# Mutating a minibinder against DNA polymerase III subunit delta

The target is DNA polymerase III subunit delta from the Microgenomates group.

Target sequence: METSFLTSHLLLTSGNMKTAATEYLQEKWSIESDFYPHLAWFGEEESALKIATVRNLQEHLSFAQTAKHPRYVIIIGIDSATIPAQNALLKIVEEPPAHTQLLLVGHELSAILPTIQSRCVLSVKTVAAPETTEAAEIYSQLVGTDIPVALNLAENYTDRAAALTLTVTLLTELHAQLEKRPSEKLREDLKVVISLKRQLEANCNVQLVVEEAFLQLI

Starting binder sequence: MKEELDKAVKKYKKTGDKEELFKAIKDFSNDDLFLILARFIIKVFGGKLDKEKNRLFKEMYLSMRKEAKDRDEILKQIKRIINILMSN

Folding the sequences together gives this model.
């Protein structure tokens, strides 16, 4: 299979970034992520992309790749990277190594340097949500509720992985609602959930940041 | 910390004395003070506050989370919130 290896891609999703990237690889380049041996992943869904990870990426790219088996390098969480980390990526994004396709994945376009944005083919992908019933029910219980109810719902979220899963399913649900019927409340609530995700990635106290977010979603 | 929180709230419910509750929480960390406040709201009001108390709590809580870094100020504001919520 032949693909263009010169132009980096930037993929935006409201859902799980690894899932979105996996589907994008299959749809765009016919790459099966579980099978293809020249595929490398950098970054994690639940943690901010750190400069140390960018340096590991740079080292990985120092090894040559052949045209017969192109290399695909997936960078998860570009929108959570610090400005220095994003700047460190700029040269690589602009001029990737030979036979290397970069795919950068993130949630929020406004958190990504315009210089990176301008050098990428931009795509948006909605991940088929695993069941969002729980997130939809939680959100419906929060909108217009009383403070003690919101706090009681938040009490269930003491585990960081569970809280991050909630933020992902809430982002999916709120994006779907916003597409169906735009509203200022939904836009504000998306900002609250995005901020919650960033706080969880930054190792803030899980229960406190969930409480604060739920109070804002009322 | 959840057990200590429940103990303090139960003591207040038995005695009605806010000063005993305030004494029980004085040595907790900033994070713990916010968690205690949340637990107090859940336990005491059971899921309902009148409209004015909802508005006041939300405003005070969010402002405190954003601006307050000093433990003594956080404790002072928590006491003020509890007094307002318990007033008629």
């Amino acid at each position: 299979m032949e693909t263009s290896f010169l132009t980096s891609h930037l993929l935006l999703t409201s859902g799980n970034m690894k899932t979105a990237a996996t589907e994008y690889l299959q749809e765009k380049w016919s790459i099966e992520s579980d099978f293809y041996p020249h595929l490398a992943w950098f970054g994690e869904e639940e943690s901010a992309l750190k400069i140390a990870t960018v340096r590991n990426l740079q080292e990985h790219l120092s090894f040559a790749q052949t045209a017969k088996h192109p290399r695909y390098v997936i960078i998860i969480g570009i929108d959570s990277a610090t400005i220095p980390a994003q700047n460190a990526l700029l040269k690589i994004v602009e001029e990737p190594p030979a036979h290397t396709q970069l795919l950068l994945v993130g949630h929020e376009l406004s958190a990504i340097l315009p210089t990176i944005q301008s050098r990428c083919v931009l795509s948006v992908k909605t991940v088929a949500a695993p069941e969002t019933t729980e997130a939809a029910e939680i959100y419906s219980q929060l909108v217009g509720t009383d403070i003690p109810v919101a706090l009681n719902l938040a009490e269930n979220y003491t585990d960081r992985a569970a809280a991050l899963t909630l933020t992902v399913t809430l982002l999916t649900e709120l994006h779907a609602q916003l597409e169906k019927r735009p509203s200022e409340k939904l836009r504000e609530d998306l900002k609250v959930v995005i901020s919650l995700k960033r706080q969880l990635e930054a190792n803030c106290n899980v229960q406190l940041v969930v409480e604060e977010a739920f109070l804002q979603l009322i | 910390m959840k057990e200590e929180l429940d103990k303090a709230v139960k003591k207040y419910k038995k005695t009605g004395d806010k000063e005993e509750l305030f004494k029980a929480i004085k040595d907790f960390s900033n994070d713990d003070l916010f968690l205690i406040l949340a637990r107090f709201i859940i336990k005491v009001f059971g899921g309902k506050l009148d409209k004015e108390k909802n508005r006041l709590f939300k405003e005070m809580y969010l402002s405190m989370r954003k601006e307050a870094k000093d433990r003594d100020e956080i404790l002072k504001q928590i006491k003020r919130i509890i007094n307002i919520l318990m007033s008629n």

All structures and binding effects described here are predicted by computation rather than measured.

## K10N

Binder Lys10, in helix 1, makes no lasting contact with the target. Does K10N improve the predicted affinity?

Yes, predicted affinity improves, and the mutation is kept. Asn10 has no lasting contact either, although binder Arg65 now packs against target Glu212, its salt-bridge partner. The contacts at position 10 do not explain the gain.

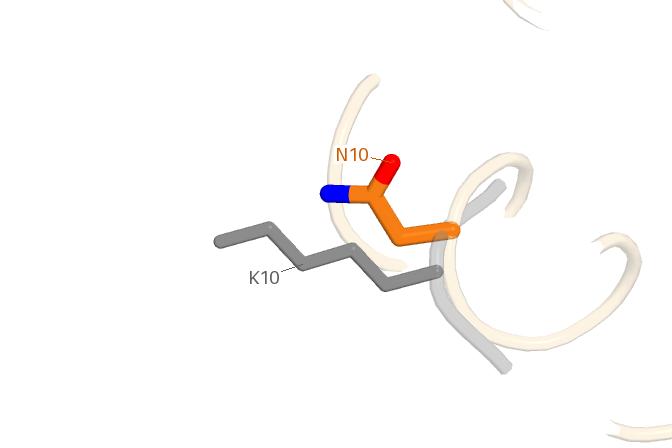
K10N, with the old side chain in gray and the new one in orange; target residues, blue in close-ups, are too distant to appear here. Only one of the repeated predictions is pictured each time, with dashes for its possible hydrogen bonds; a bond that most other predictions lack is treated as absent in the text.

## K48S, L49V and L62R

In the binder's loop, Lys48 grazes target Asp146 and Pro148, while Leu49 rests on target Ile147 and Pro148. Binder Leu62, in helix 4, meets target Gln216. What is the predicted effect of K48S, L49V and L62R on binding?

Negative, and strongly so. The design cannot be placed on the target with confidence. Shortening residue 49 or putting a charge at 62 may spoil the packing, but the three effects cannot be separated.

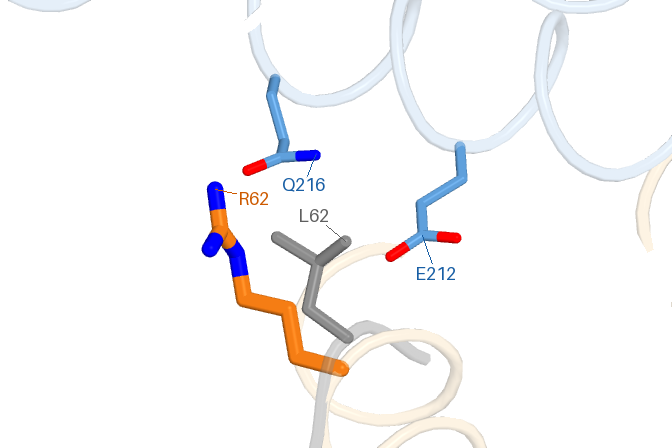
L62R, overlaid on the earlier design's pose, with target Glu212 and Gln216.

## I41D, G47Y and K48Y

Binder Ile41, in helix 3, lies against target Pro148 and Leu151. The binder's Gly47 and Lys48 brush target Asp146 and Pro148, and Gly47 also skims target Val149. Where do predictions put I41D, G47Y and K48Y: stronger binder, weaker binder or no change?

A much weaker predicted binder, with no reliable binding arrangement. Burying a charged aspartate against nonpolar side chains is a likely cost, though the two bulky tyrosines could also disturb the loop.

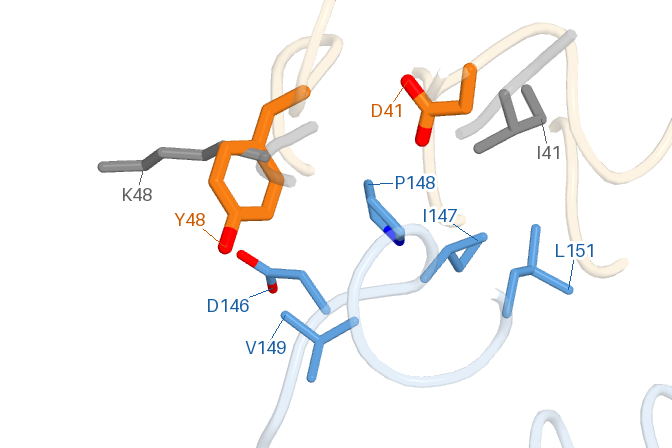
I41D and K48Y, with target Asp146, Ile147, Pro148, Val149 and Leu151.

## N54S

Binder Asn54, in helix 4, hydrogen-bonds to target Asp146 and the backbone of target Ile147, and also packs against that isoleucine. True or false: compared with the best design so far, N54S changes predicted binding very little.

False; predicted binding improves, and N54S joins K10N. Ser54 keeps the packing against target Ile147 but makes neither hydrogen bond. A small side chain may fit this spot well enough to outweigh those bonds.

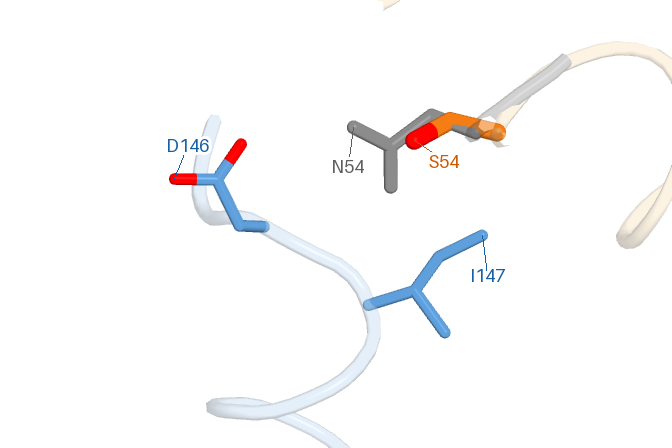
N54S, with target Asp146 and Ile147.

## L49T

In the best design so far, the binder's loop residue Leu49 rests on target Pro148. Is L49T a good idea or a bad idea for binding?

A bad idea; predicted binding drops. Thr49 has no lasting target contact, probably because threonine is too short and polar to cover the proline ring.

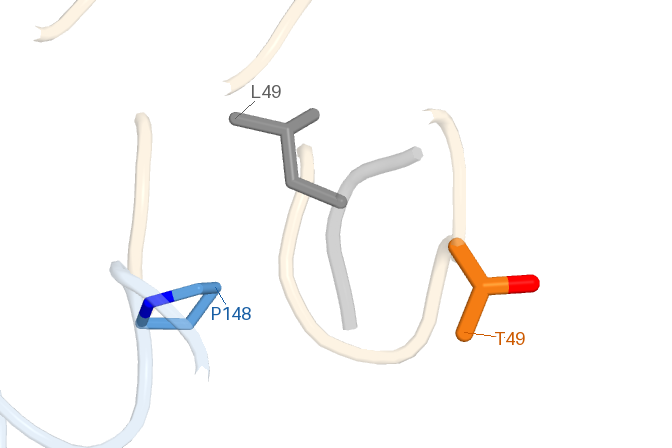
L49T, with target Pro148.

## D31T and A38N

In binder helix 3, Asp31 lies against target Asn205 and Leu208, and Ala38 touches target Leu151. Do D31T and A38N together improve the predicted affinity?

No, predicted affinity drops sharply. Thr31 keeps target Asn205 but loses Leu208. Asn38 keeps target Leu151 and adds packing and a hydrogen bond with target Glu211, while binder Ile42 loses target Asn152. The lost contacts may outweigh the new bond, but this design alone cannot assign the blame.

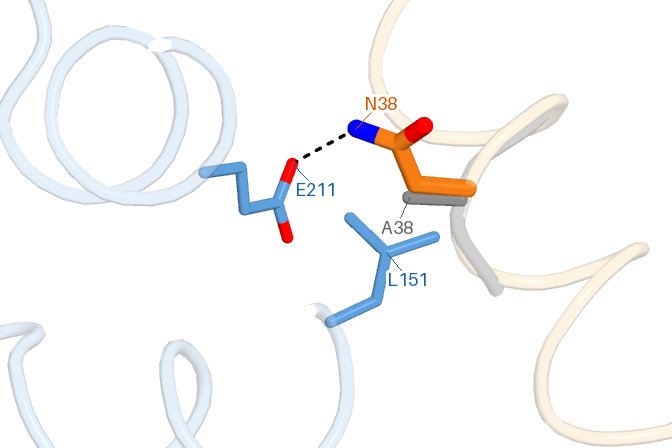
A38N, with target Leu151 and Glu211.

## D31S

Here binder Asp31, which sits against target Asn205 and Leu208, changes alone. How does D31S affect predicted binding?

Negatively. Ser31 only grazes those two residues, suggesting that it lacks aspartate's reach. This makes D31T a plausible contributor to the previous loss.

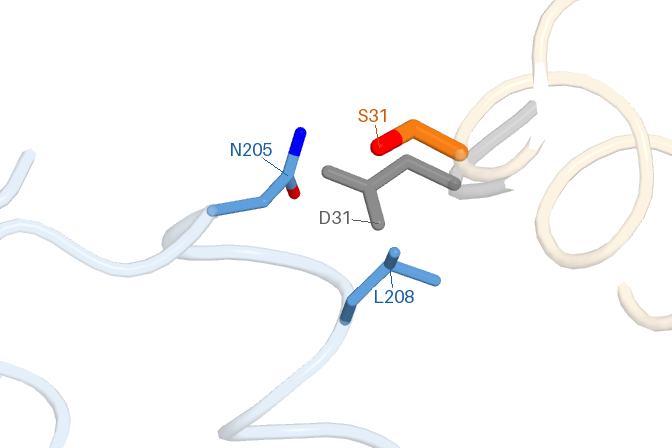
D31S, with target Asn205 and Leu208.

## G46K

Gly46, in the binder's loop, just brushes target Pro148. Which bin does G46K belong in: stronger binder, weaker binder or no change?

Weaker binder, by prediction. Lys46 finds no steady partner. Elsewhere, binder Tyr61 gains a hydrogen bond to target Glu211 and binder Leu62 meets target Glu212, but binder Ile42 and Phe57 lose target Glu155 and Leu215, respectively. Glycine may permit a loop shape that lysine disfavors, so that the neighboring helices shift.

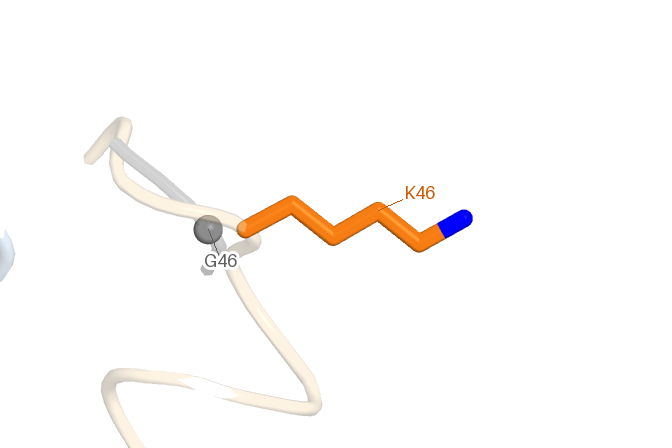
G46K, with no target residue near enough to be drawn.

## I41F

Binder Ile41 packs from helix 3 against target Pro148 and Leu151. True or false: I41F makes little difference to predicted binding.

False; predicted binding deteriorates greatly, and no dependable complex emerges. Phenylalanine is still hydrophobic, so the likely trouble is a ring too large for the space.

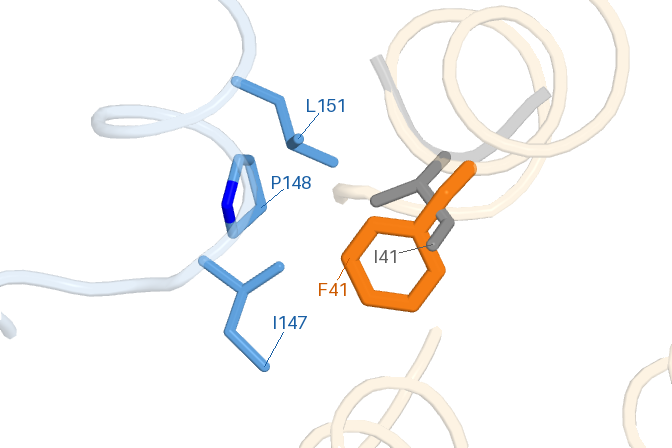
I41F, with target Ile147, Pro148 and Leu151.

## S54I

Binder Ser54, in helix 4, sits against target Ile147. Is S54I a good or a bad idea for binding?

A bad idea; predicted binding falls steeply, and the binder's placement becomes uncertain. Serine does better than both asparagine and isoleucine here, which suggests that small size matters more than matching a hydrophobic neighbor.

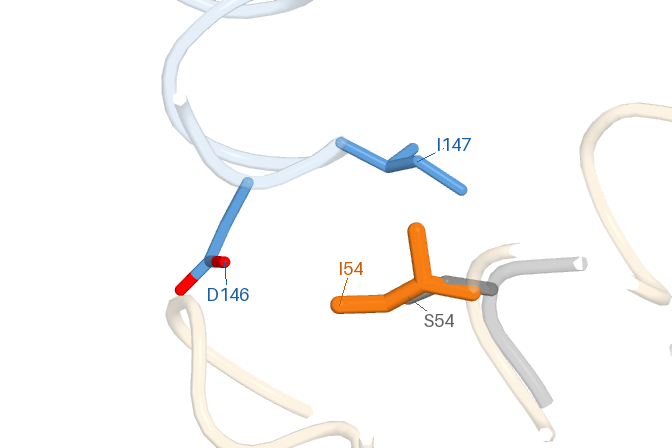
S54I, with target Asp146 and Ile147.

## F34G and R39M

In binder helix 3, Phe34 covers target Leu208, and Arg39 forms a salt bridge with target Glu155. Do F34G and R39M improve the predicted affinity?

No, predicted affinity drops a long way, leaving no trustworthy model of the interface. Glycine removes the aromatic ring and tends to destabilize helices, while methionine cannot form a salt bridge. Either mutation, or both, could be responsible.

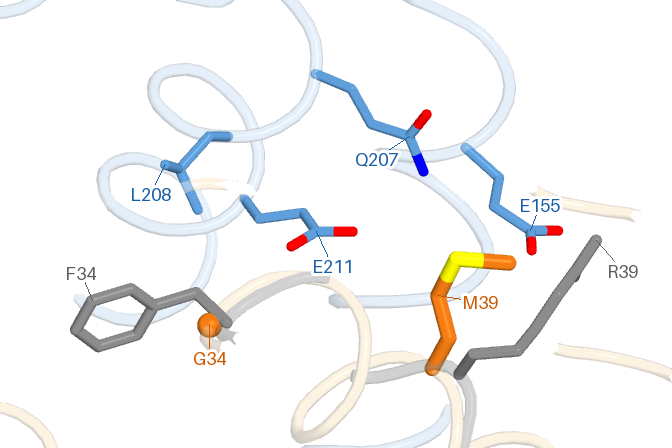
F34G and R39M, overlaid on the earlier design's pose, with target Glu155, Gln207, Leu208 and Glu211.

## D31Q, G47Y and Y61K

Binder Asp31 contacts target Asn205 and Leu208, and binder Gly47 skims target Asp146, Pro148 and Val149. In binder helix 4, Tyr61 lies on target Glu212 and Leu215. What is the predicted effect of D31Q, G47Y and Y61K on binding?

Negative, by a wide margin. The binder has no convincing position on the target. Lysine might pair with a nearby glutamate, but it lacks tyrosine's broad packing surface. The other two mutations could matter just as much.

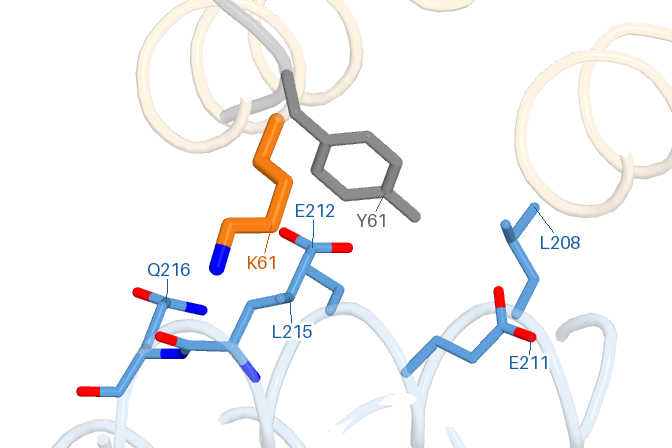
Y61K, overlaid on the earlier design's pose, with target Glu211, Glu212 and Leu215.

## A38N, I42V and L49M

In binder helix 3, Ala38 touches target Leu151, and Ile42 touches target Leu151, Asn152 and Glu155. Binder Leu49 rests on target Pro148. Do A38N, I42V and L49M give a stronger binder, a weaker binder or no change?

A stronger predicted binder, and all three are carried forward with K10N and N54S. Asn38 again keeps target Leu151 and adds packing and a hydrogen bond with target Glu211. Val42 keeps target Leu151 and Asn152 but gives up Glu155, and Met49 reaches target Ile147 as well as Pro148.

The new bond and the longer, flexible methionine may both help, though no mutation is tested alone. A38N also appears in the much poorer design with D31T, so a losing combination need not rule out each of its parts.

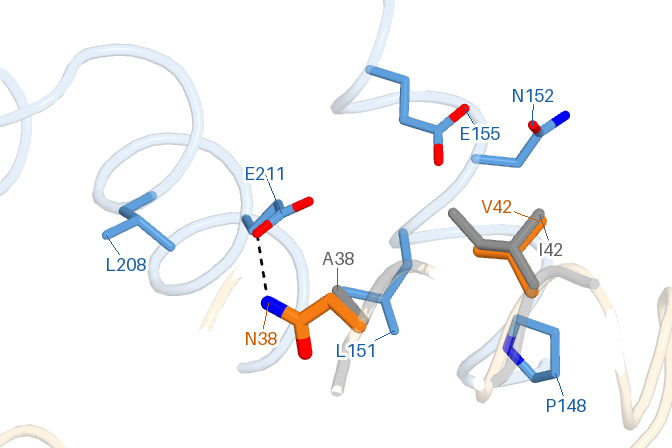
I42V and A38N, with target Leu151, Asn152, Glu155 and Glu211.

## D31E and F57Q

Binder Asp31 now hydrogen-bonds to target Asn205 while packing against it and Leu208. Binder Phe57, in helix 4, spans target Ile147, Leu151 and Leu215. Are D31E and F57Q a good idea or a bad idea for binding?

A bad idea; predicted binding drops heavily, and the complex cannot be modelled with confidence. Polar glutamine is probably a poor substitute for a ring amid hydrophobic residues, although glutamate's extra length at 31 may also hurt.

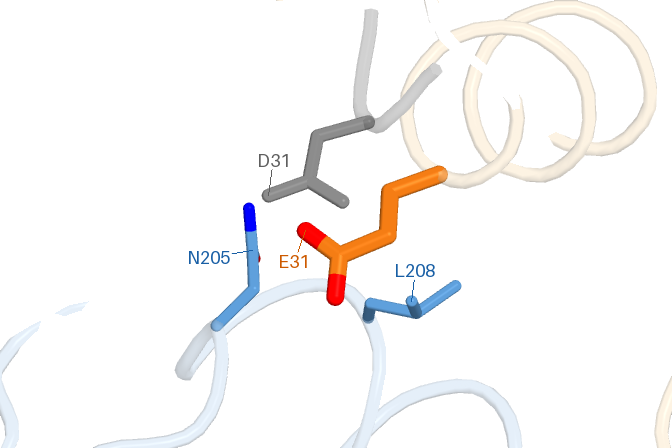
D31E, with target Asn205 and Leu208.

## F34M

Binder Phe34, in helix 3, presses against target Leu208. Is F34M a good move or a bad one for binding?

A bad one; predicted binding is far weaker. Met34 still touches target Leu208, while binder Arg39 loses its packing against target Glu155. These small changes hardly explain so large a loss. The rigid ring may provide support that a flexible chain cannot.

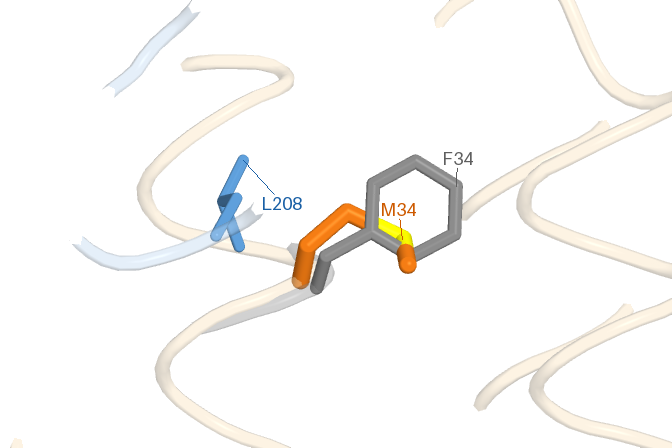
F34M, with target Leu208.

## L35I and M49L

Binder Leu35, in helix 3, meets target Gln207 and Leu208, and binder Met49 meets target Ile147 and Pro148. Do L35I and M49L improve the predicted affinity?

No, predicted affinity drops. Ile35 keeps both partners, but Leu49 reaches only target Pro148. Binder Asp31 and Arg39 also lose packing against target Asn205 and Glu155, respectively. Shorter reach at 49 could be the cause, as could isoleucine's branching near the backbone nudging helix 3.

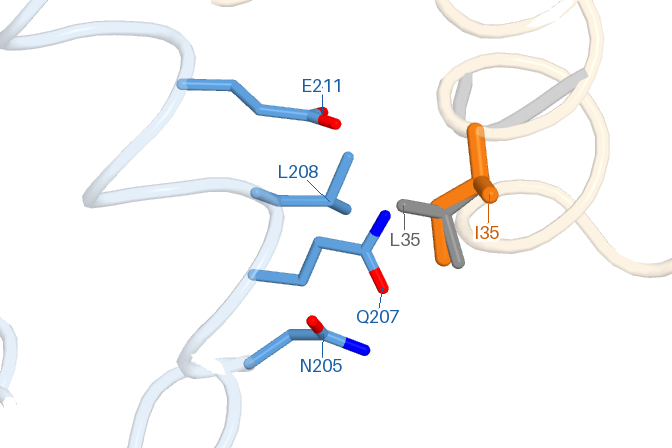
L35I, with target Asn205, Gln207, Leu208 and Glu211.

## K13M and I41V

Binder Lys13, in helix 1, has no lasting target contact, while binder Ile41 lies against target Pro148 and Leu151. What is the predicted effect of K13M and I41V on binding?

Positive, and both are kept. Met13 makes no steady contact, and Val41 keeps the same partners, so the contacts do not explain the gain. A preference for compact nonpolar residues at 41 would fit the aspartate and phenylalanine results, but K13M could also contribute.

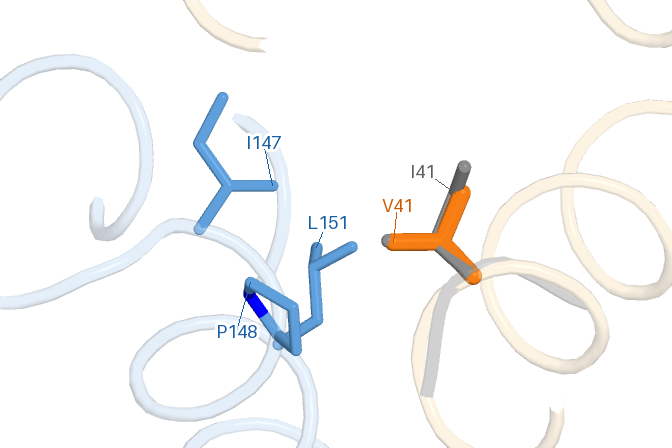
I41V, with target Ile147, Pro148 and Leu151.

## The final design and what this target wants

The best design overall carries K10N, K13M, A38N, I41V, I42V, L49M and N54S. It is predicted to bind far better than the starting design, with a confidently modelled interface.

Final binder sequence: MKEELDKAVNKYMKTGDKEELFKAIKDFSNDDLFLILNRFVVKVFGGKMDKEKSRLFKEMYLSMRKEAKDRDEILKQIKRIINILMSN

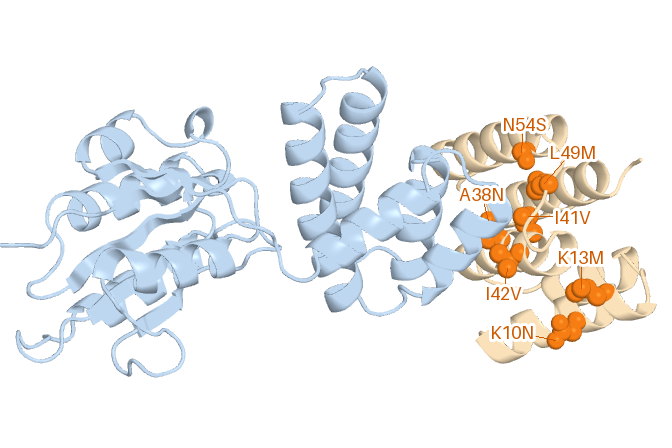
The whole final complex, with the target in pale blue, the binder in pale orange and side chains that differ from the start as orange spheres.

The predictions favor hydrophobic cover for target Ile147, Pro148, Leu151, Leu208 and Leu215, supplied by binder helices 3 and 4 and the loop between them. On the binder, that means aromatic rings at 34, 57 and 61, leucine at 35, compact nonpolar residues at 41 and 42, a long nonpolar side chain at 49 and a small one at 54. Single mutations support the preferences at 34, 41, 49 and 54, while the others rest on combined mutations and modelled contacts.

Polar contacts surround this patch. Binder Asp31 and Asn38 hydrogen-bond to target Asn205 and Glu211, respectively, and binder Lys58 bonds to the backbone of target Leu215. Binder Arg39 and Arg65 form salt bridges with target Glu155 and Glu212.

The predictions disfavor a bulky ring at binder position 41, isoleucine at 54, a short polar residue at 49, serine in place of Asp31, methionine in place of Phe34 and lysine in place of the loop's Gly46. With less certainty, they also argue against charged or polar replacements for the packing side chains at 41, 57 and 61.